The target is the minor tail protein: MAGPTTNAEMRDRYERGLALTDGARGNVTTDAPANGADTVVTEDADAHVVTADGTNTVDLSSAAAEGREVTVVHDGGANTPTLSFTDADFVGTGPSNITTQGATATVLNIDGTASGWVVVATGSA

The starting design is a 66-residue minibinder: SPMVFSPPAQRALEKMKRIADENGSTKELVAVYQKALKDPKISKKEKRALKLLLKAYIRRLPRRRQ

Predicted structure:
Amino acid sequence: MAGPTTNAEMRDRYERGLALTDGARGNVTTDAPANGADTVVTEDADAHVVTADGTNTVDLSSAAAEGREVTVVHDGGANTPTLSFTDADFVGTGPSNITTQGATATVLNIDGTASGWVVVATGSA
Amino acid sequence: SPMVFSPPAQRALEKMKRIADENGSTKELVAVYQKALKDPKISKKEKRALKLLLKAYIRRLPRRRQ
Repeated sequence: MAGPTTNAEMRDRYERGLALTDGARGNVTTDAPANGADTVVTEDADAHVVTADGTNTVDLSSAAAEGREVTVVHDGGANTPTLSFTDADFVGTGPSNITTQGATATVLNIDGTASGWVVVATGSA
Repeated sequence: SPMVFSPPAQRALEKMKRIADENGSTKELVAVYQKALKDPKISKKEKRALKLLLKAYIRRLPRRRQ
């Protein structure tokens, strides 16, 4: 049966979709971490697209800068693919785990520290 | 979350989050921010952080009449 497009084509679709948002065009990074490994958001990413393997914790520390917004995107994967967040990184409640391909969380750093993140949006698949 | 923010600033942040999650209005969000600006227990740094958050939530409100 016709399957989904390749991972490269899906990444390109996400990049084009992000370009449709109001504002500056984004820098999109991707990762396919090992099972259970952290996935690191780089300081220059506006979106971070993850092909998850088991539960991968999103490491936001390198992206921490006042006013920084990052959209984390679940791009499927294996072994009950799940993106999780470290509650201590957030002022208030962090995002719930992201478990569905295409689902997202958008987070904003409000004080420039590694614990200054706030959820500002979520998206369902 | 750890104690990054003072309790009154934390409460303002959580109220903004709740308004945004419940698809509230720009006016409701601005009112929370304006009350925080008048609160002497909320630091200048915390007010700046709440302003960044206010702007992010307003940008993301769904289209609807205010």

Every structure and every change in binding described here is a computer prediction, with nothing measured at the bench.

## Lys45Tyr

Lys45, in the binder's third helix, just brushes the target's Asp111. With tyrosine in its place, predicted binding is greatly reduced, and the mutant cannot be placed reliably on the target. So light a contact hardly explains this, though a positive charge may suit the acidic neighbor better than a bulky ring does.

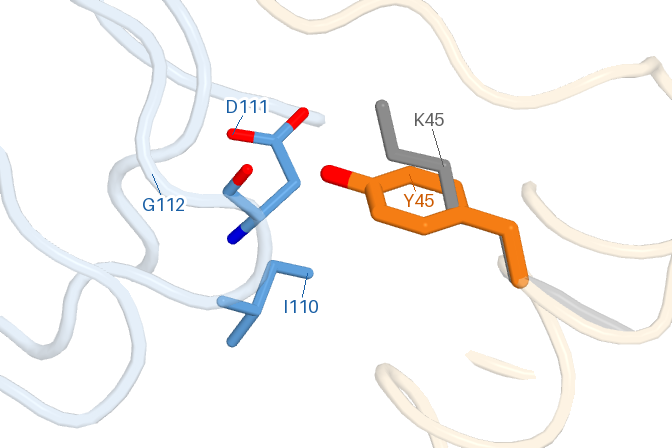
Lys45Tyr near Ile110, Asp111 and Gly112, with the old side chain in gray, the new one in orange and target residues in blue. Throughout, dashed lines are the polar contacts of just the one model drawn; the text follows the consensus of the predictions, so the two can differ.

## Ala56Leu

Ala56, further along the same helix, rests against the target's Val120. The leucine mutant is expected to be a much weaker binder, and no dependable complex emerges. Both residues are hydrophobic, so the likely problem is size: leucine may hold the helix away from the target.

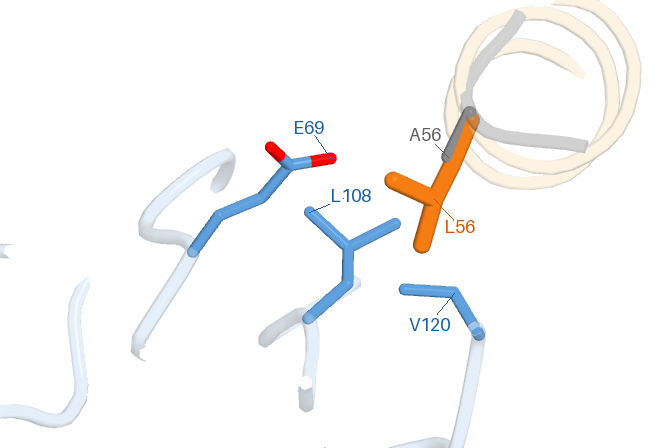
Ala56Leu with the target's Glu69, Leu108 and Val120.

## Arg59Asn

The binder's Arg59 forms a salt bridge with the target's Glu69. Changing it to asparagine is predicted to diminish binding. The binder moves, Asn59 lies against the target's Arg16 and hydrogen-bonds to it through its own backbone, and the binder's Arg60 reaches the target's Thr106. These contacts apparently cannot make up for the lost charge pair.

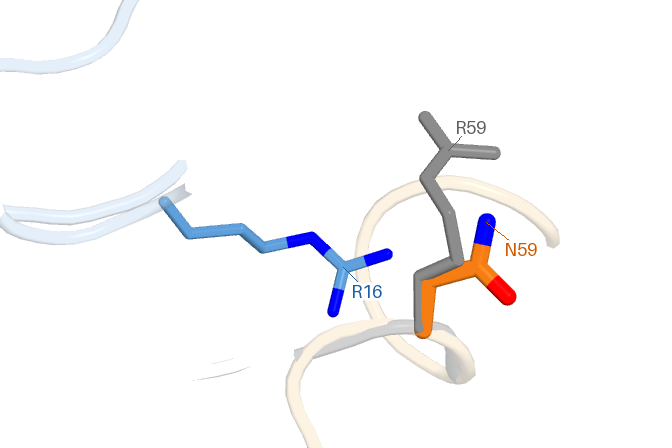
Arg59Asn beside the target's Arg16.

## Arg60Glu

Next door, Arg60 also pairs with the target's Glu69 and leans on Val120. With glutamate here, predicted binding is sharply reduced and the binder's placement becomes uncertain. Reversing the charge probably turns attraction to Glu69 into repulsion.

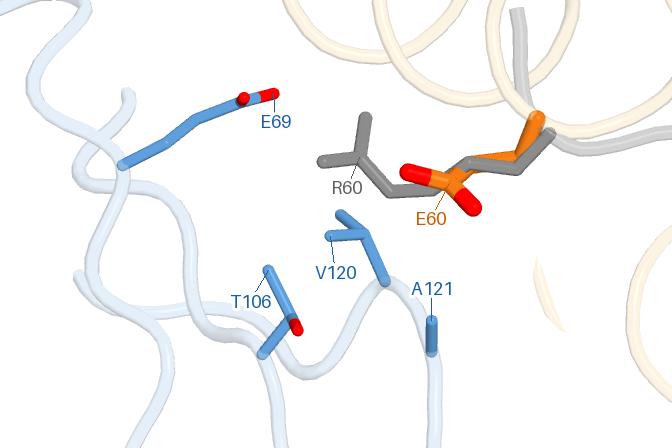
Arg60Glu with the target's Glu69, Thr106, Val120 and Ala121.

## Ala49Phe

Ala49, also in the third helix, sits against the target's Ile110. Phenylalanine is predicted to diminish binding severely, leaving no trustworthy model of the complex. The ring probably needs more room than this close contact offers.

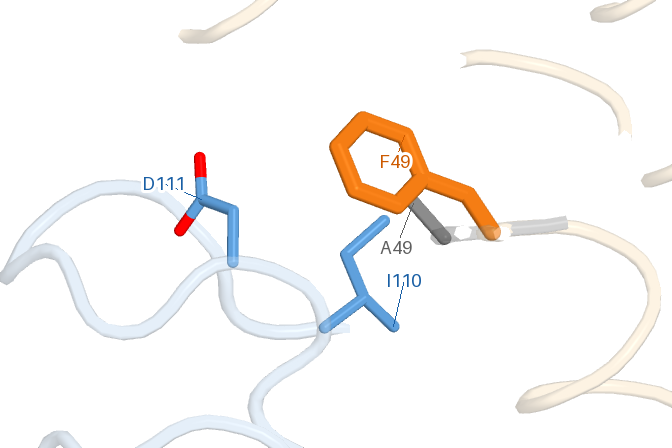
Ala49Phe beside the target's Ile110 and Asp111.

## Pro62Glu

Pro62 lies late in the third helix and has no consistent contact with the target. The glutamate mutant is expected to be a stronger binder and becomes the working design.

Glu62 has no lasting partner either, but the binder settles differently. Its Ser1 and Pro2 meet the target's Ser115, and its Arg60 hydrogen-bonds to the backbone of Val120. Meanwhile, its Phe5 leaves the target's Val91, and its Lys17 and Tyr57 lose hydrogen bonds to the target's backbone. The benefit seems indirect: proline disrupts helices, so replacing it may let this one fit better.

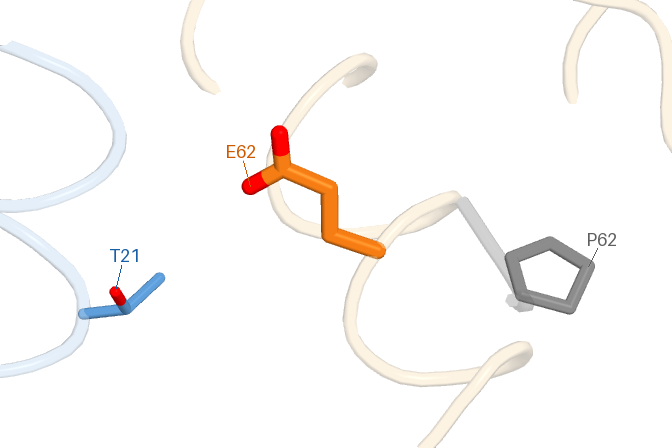
Pro62Glu with the target's Thr21.

## Ala49Ile

In the working design, Ala49 still touches the target's Ile110. With isoleucine there, predicted binding is greatly reduced and no convincing arrangement is found. Although smaller than phenylalanine, this branched side chain probably crowds the same spot.

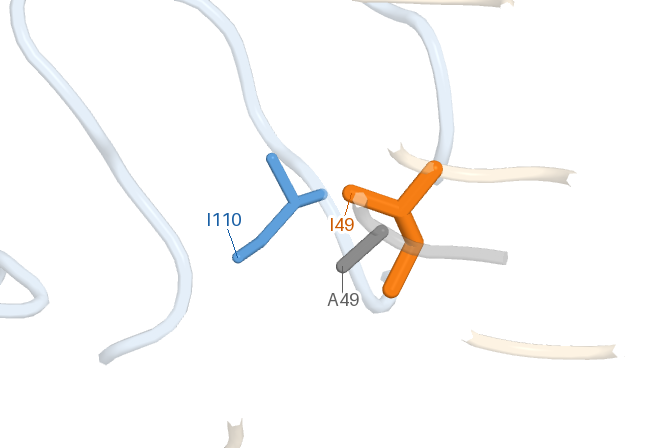
Ala49Ile against the target's Ile110.

## Leu53Thr

One helical turn on, the binder's Leu53 nestles among the target's Leu108, Ile110 and Val118. The threonine mutant is expected to be a far weaker binder, with no reliable position on the target. Shorter and partly polar, threonine would probably leave this hydrophobic patch poorly covered.

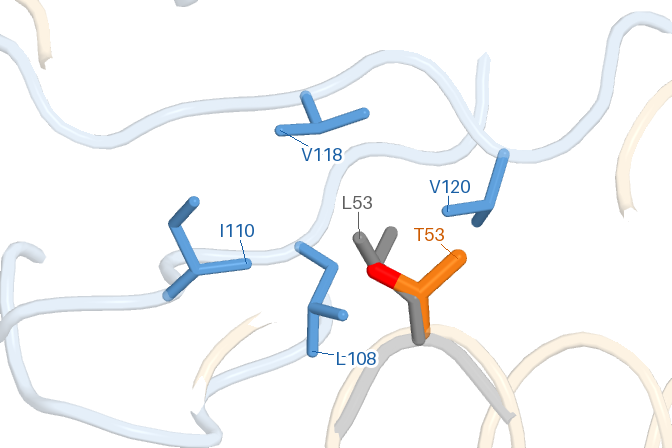
Leu53Thr with the target's Leu108, Ile110, Val118 and Val120.

## Lys17Arg

Lys17, in the binder's first helix, has no stable partner on the target in the working design. Arginine is predicted to boost binding, and the mutation joins Pro62Glu in the working design.

Arg17 hydrogen-bonds to the backbone of the target's Val119. As the binder repositions, its Met3 and Phe5 settle against the target's Val91, and Met3 forms a backbone-to-backbone hydrogen bond with Gly92. The contacts with the target's Ser115 disappear, as does the one between Leu53 and the target's Ile110. Arginine's longer reach and broad hydrogen-bonding tip may anchor this arrangement.

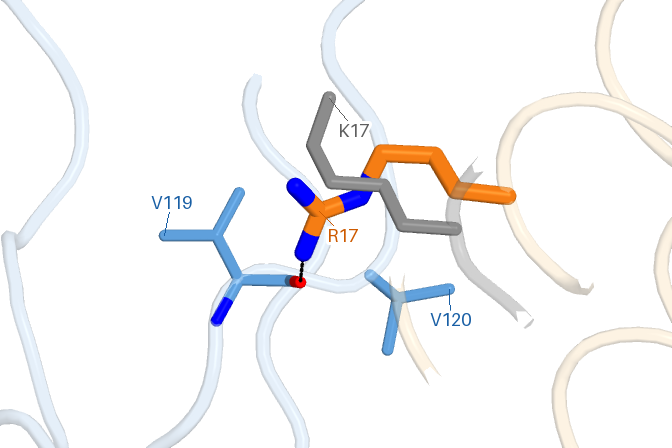
Lys17Arg beside the target's Val119 and Val120.

## Arg48Gln

Arg48, in the third helix, makes a salt bridge with the target's Glu66. Swapping in glutamine is predicted to diminish binding markedly. Gln48 only grazes Glu66, suggesting that a polar side chain is not enough without arginine's charge and length.

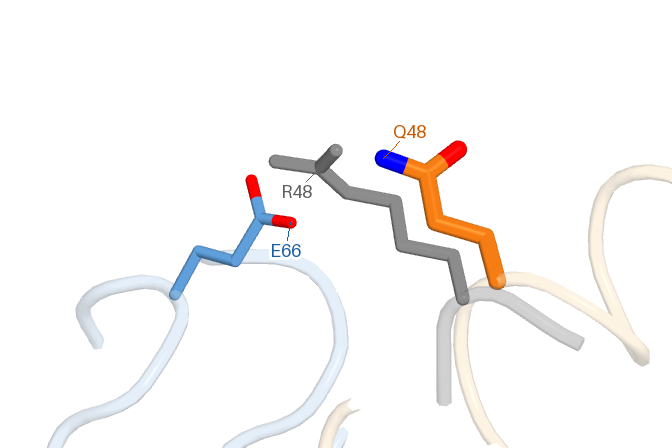
Arg48Gln beside the target's Glu66.

## Pro2Arg

Pro2, in the binder's N-terminal loop, now makes no regular contact with the target. With arginine here, predicted binding is improved, and this mutation is also kept in the working design. Arg2 comes only lightly into contact with the target's Asp87 and Phe90. Attraction to the aspartate may help, but these faint contacts do not settle the reason.

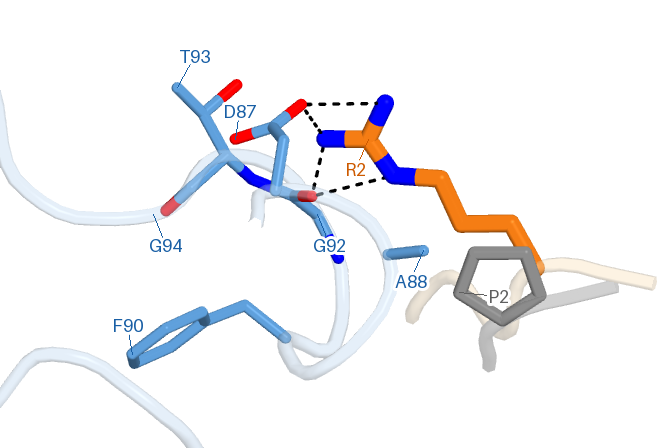
Pro2Arg near the target's Asp87, Ala88, Phe90 and Gly92.

## Arg17Ile

The binder's Arg17 hydrogen-bonds to the backbone of the target's Val119. Replacing it with isoleucine is expected to give a much weaker binder.

Ile17 finds no steady partner, and the binder slides. Its Met3 loses the hydrogen bond to the target's Gly92, and its Phe5 leaves the target's Val91 and Val118. Leu53 regains the target's Ile110, and Arg60 the backbone of Val120. Isoleucine's side chain cannot hydrogen-bond, which supports the idea that Arg17 helps hold the N-terminal loop in position.

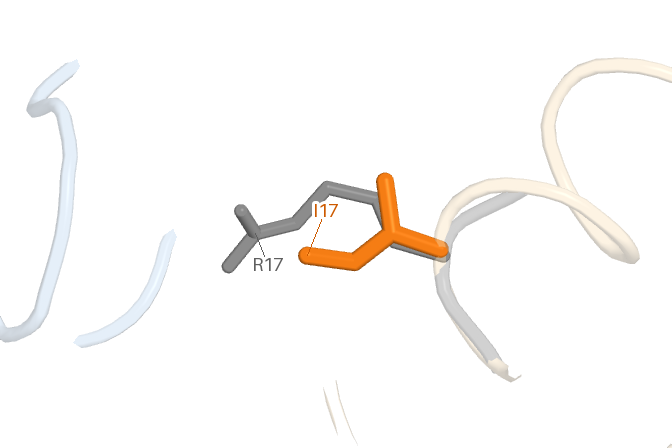
Ile17 and the arginine it replaces, with no target residue close enough to be drawn.

## Ala49Thr

Here the binder's Ala49, still against the target's Ile110, becomes threonine. Predicted binding is greatly reduced. Thr49 keeps that contact, but the binder's Phe5 loses Ile110 and its Leu52 loses the target's Gly67. Phenylalanine, isoleucine and threonine differ in chemistry but are all larger than alanine, so even modest extra bulk appears to disturb the fit.

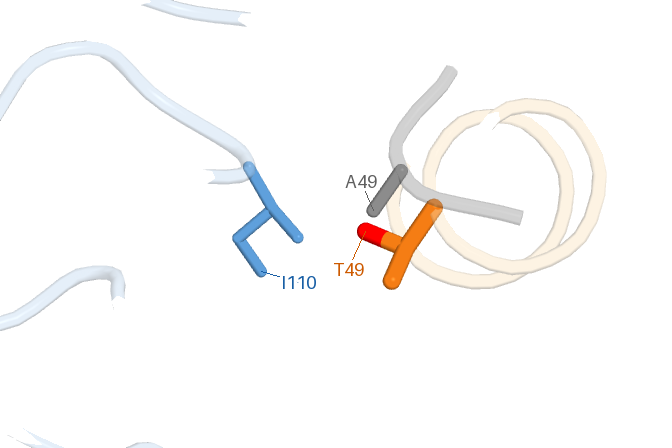
Ala49Thr against the target's Ile110.

## Arg2Tyr

The binder's Arg2 skims the target's Asp87 and Phe90. Tyrosine at this position is predicted to diminish binding substantially. Tyr2 only brushes the target's Ser115, and the binder's Arg63, far along the chain, loses a salt bridge it had with the target's Glu69. Removing the positive charge may matter, though the local contacts do not explain that distant loss.

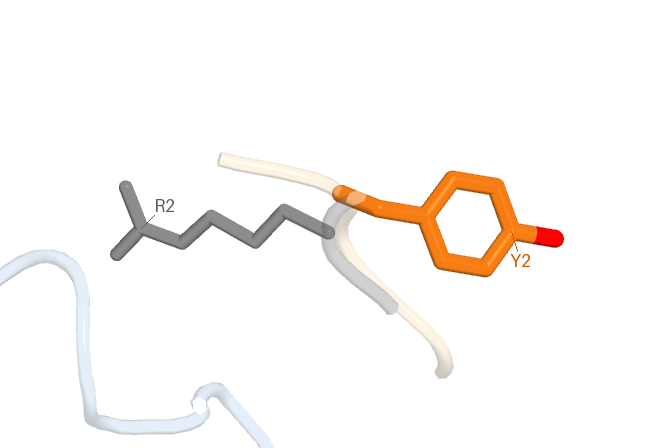
Tyr2 and the arginine it replaces, with no target residue near enough to appear.

## Arg2Asn

Starting again from Arg2 and its light contact with the target's Asp87 and Phe90, this mutant substitutes asparagine. It is expected to be a far weaker binder. The binder shifts, and Asn2 grazes the target's Asp87, Ala88, Phe90, Gly92 and Ser115 without gripping any. The bridge from Arg63 to the target's Glu69 is again lost. Proline, tyrosine and asparagine are all uncharged and all trail arginine, hinting that charge is what helps here.

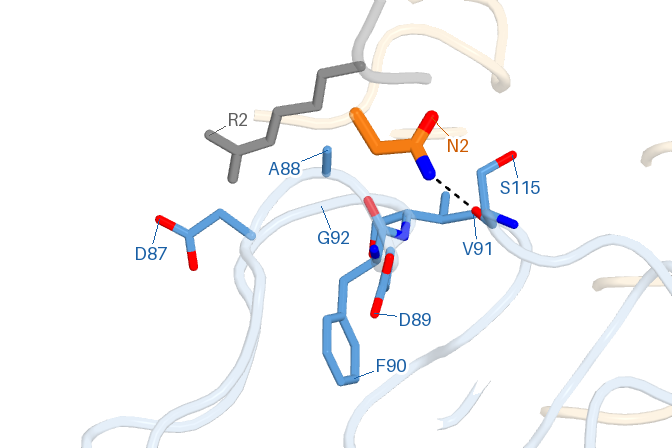
Arg2Asn with the target's Asp87, Ala88, Phe90, Gly92 and Ser115.

## Arg59Gln

The binder's Arg59 remains paired with the target's Glu69. With glutamine instead, predicted binding is reduced. Gln59 makes only glancing contact with Glu69, and the binder's Ala56 comes away from the target's Val120. As with asparagine, a neutral amide seems a poor substitute for a salt bridge.

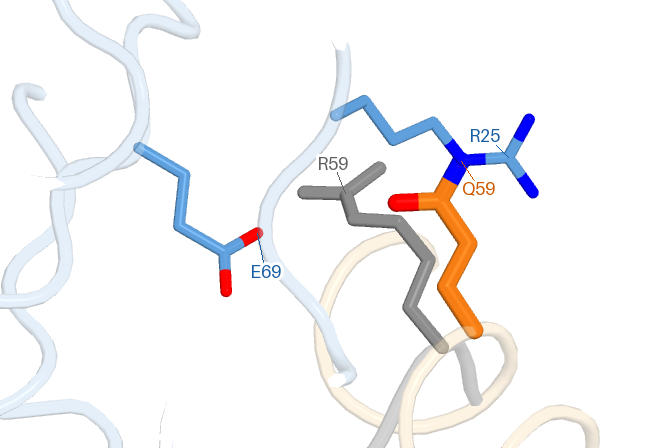
Arg59Gln with the target's Arg25 and Glu69.

## The final design

The best design carries Pro2Arg, Lys17Arg and Pro62Glu. It is expected to be a much stronger binder than the starting design, and its interface is modelled with confidence.

Its sequence is: SRMVFSPPAQRALEKMRRIADENGSTKELVAVYQKALKDPKISKKEKRALKLLLKAYIRRLERRRQ

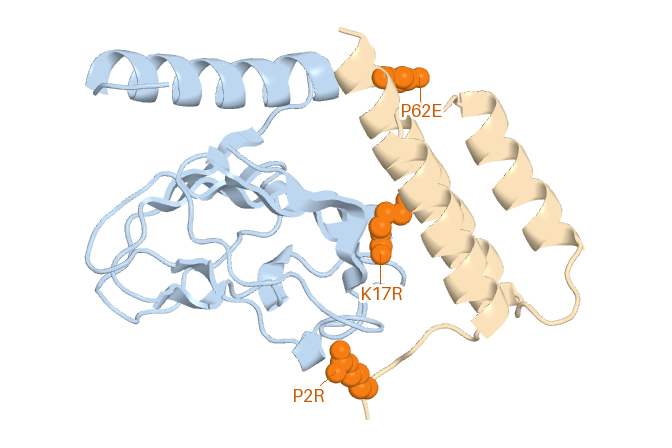
The whole final complex, with the target in pale blue, the binder in pale orange and the side chains changed by Pro2Arg, Lys17Arg and Pro62Glu as orange spheres.

## What this target wants

The predictions favor a close hydrophobic fit between the binder's third helix and the target's Leu108, Ile110, Val118 and Val120. Small alanines suit binder positions 49 and 56, while position 53 prefers leucine to a shorter, polar residue. The binder's Leu52, Tyr57, Met3 and Phe5 extend this surface, the last two reaching the target's Val91, though none was mutated.

Around that core, the predictions favor positive charge. The binder's Arg48 pairs with the target's Glu66, and its Arg59 and Arg63 with Glu69. Arginine is also preferred at position 17, where it hydrogen-bonds to the target's backbone, and, for less clear reasons, at position 2. At position 62, glutamate is favored over proline.

The changes predicted to be costly, and so best avoided, are added bulk at 49 or 56, threonine at 53, tyrosine at 45, a negative charge at 60, and neutral replacements for the arginines at 2, 17, 48 and 59.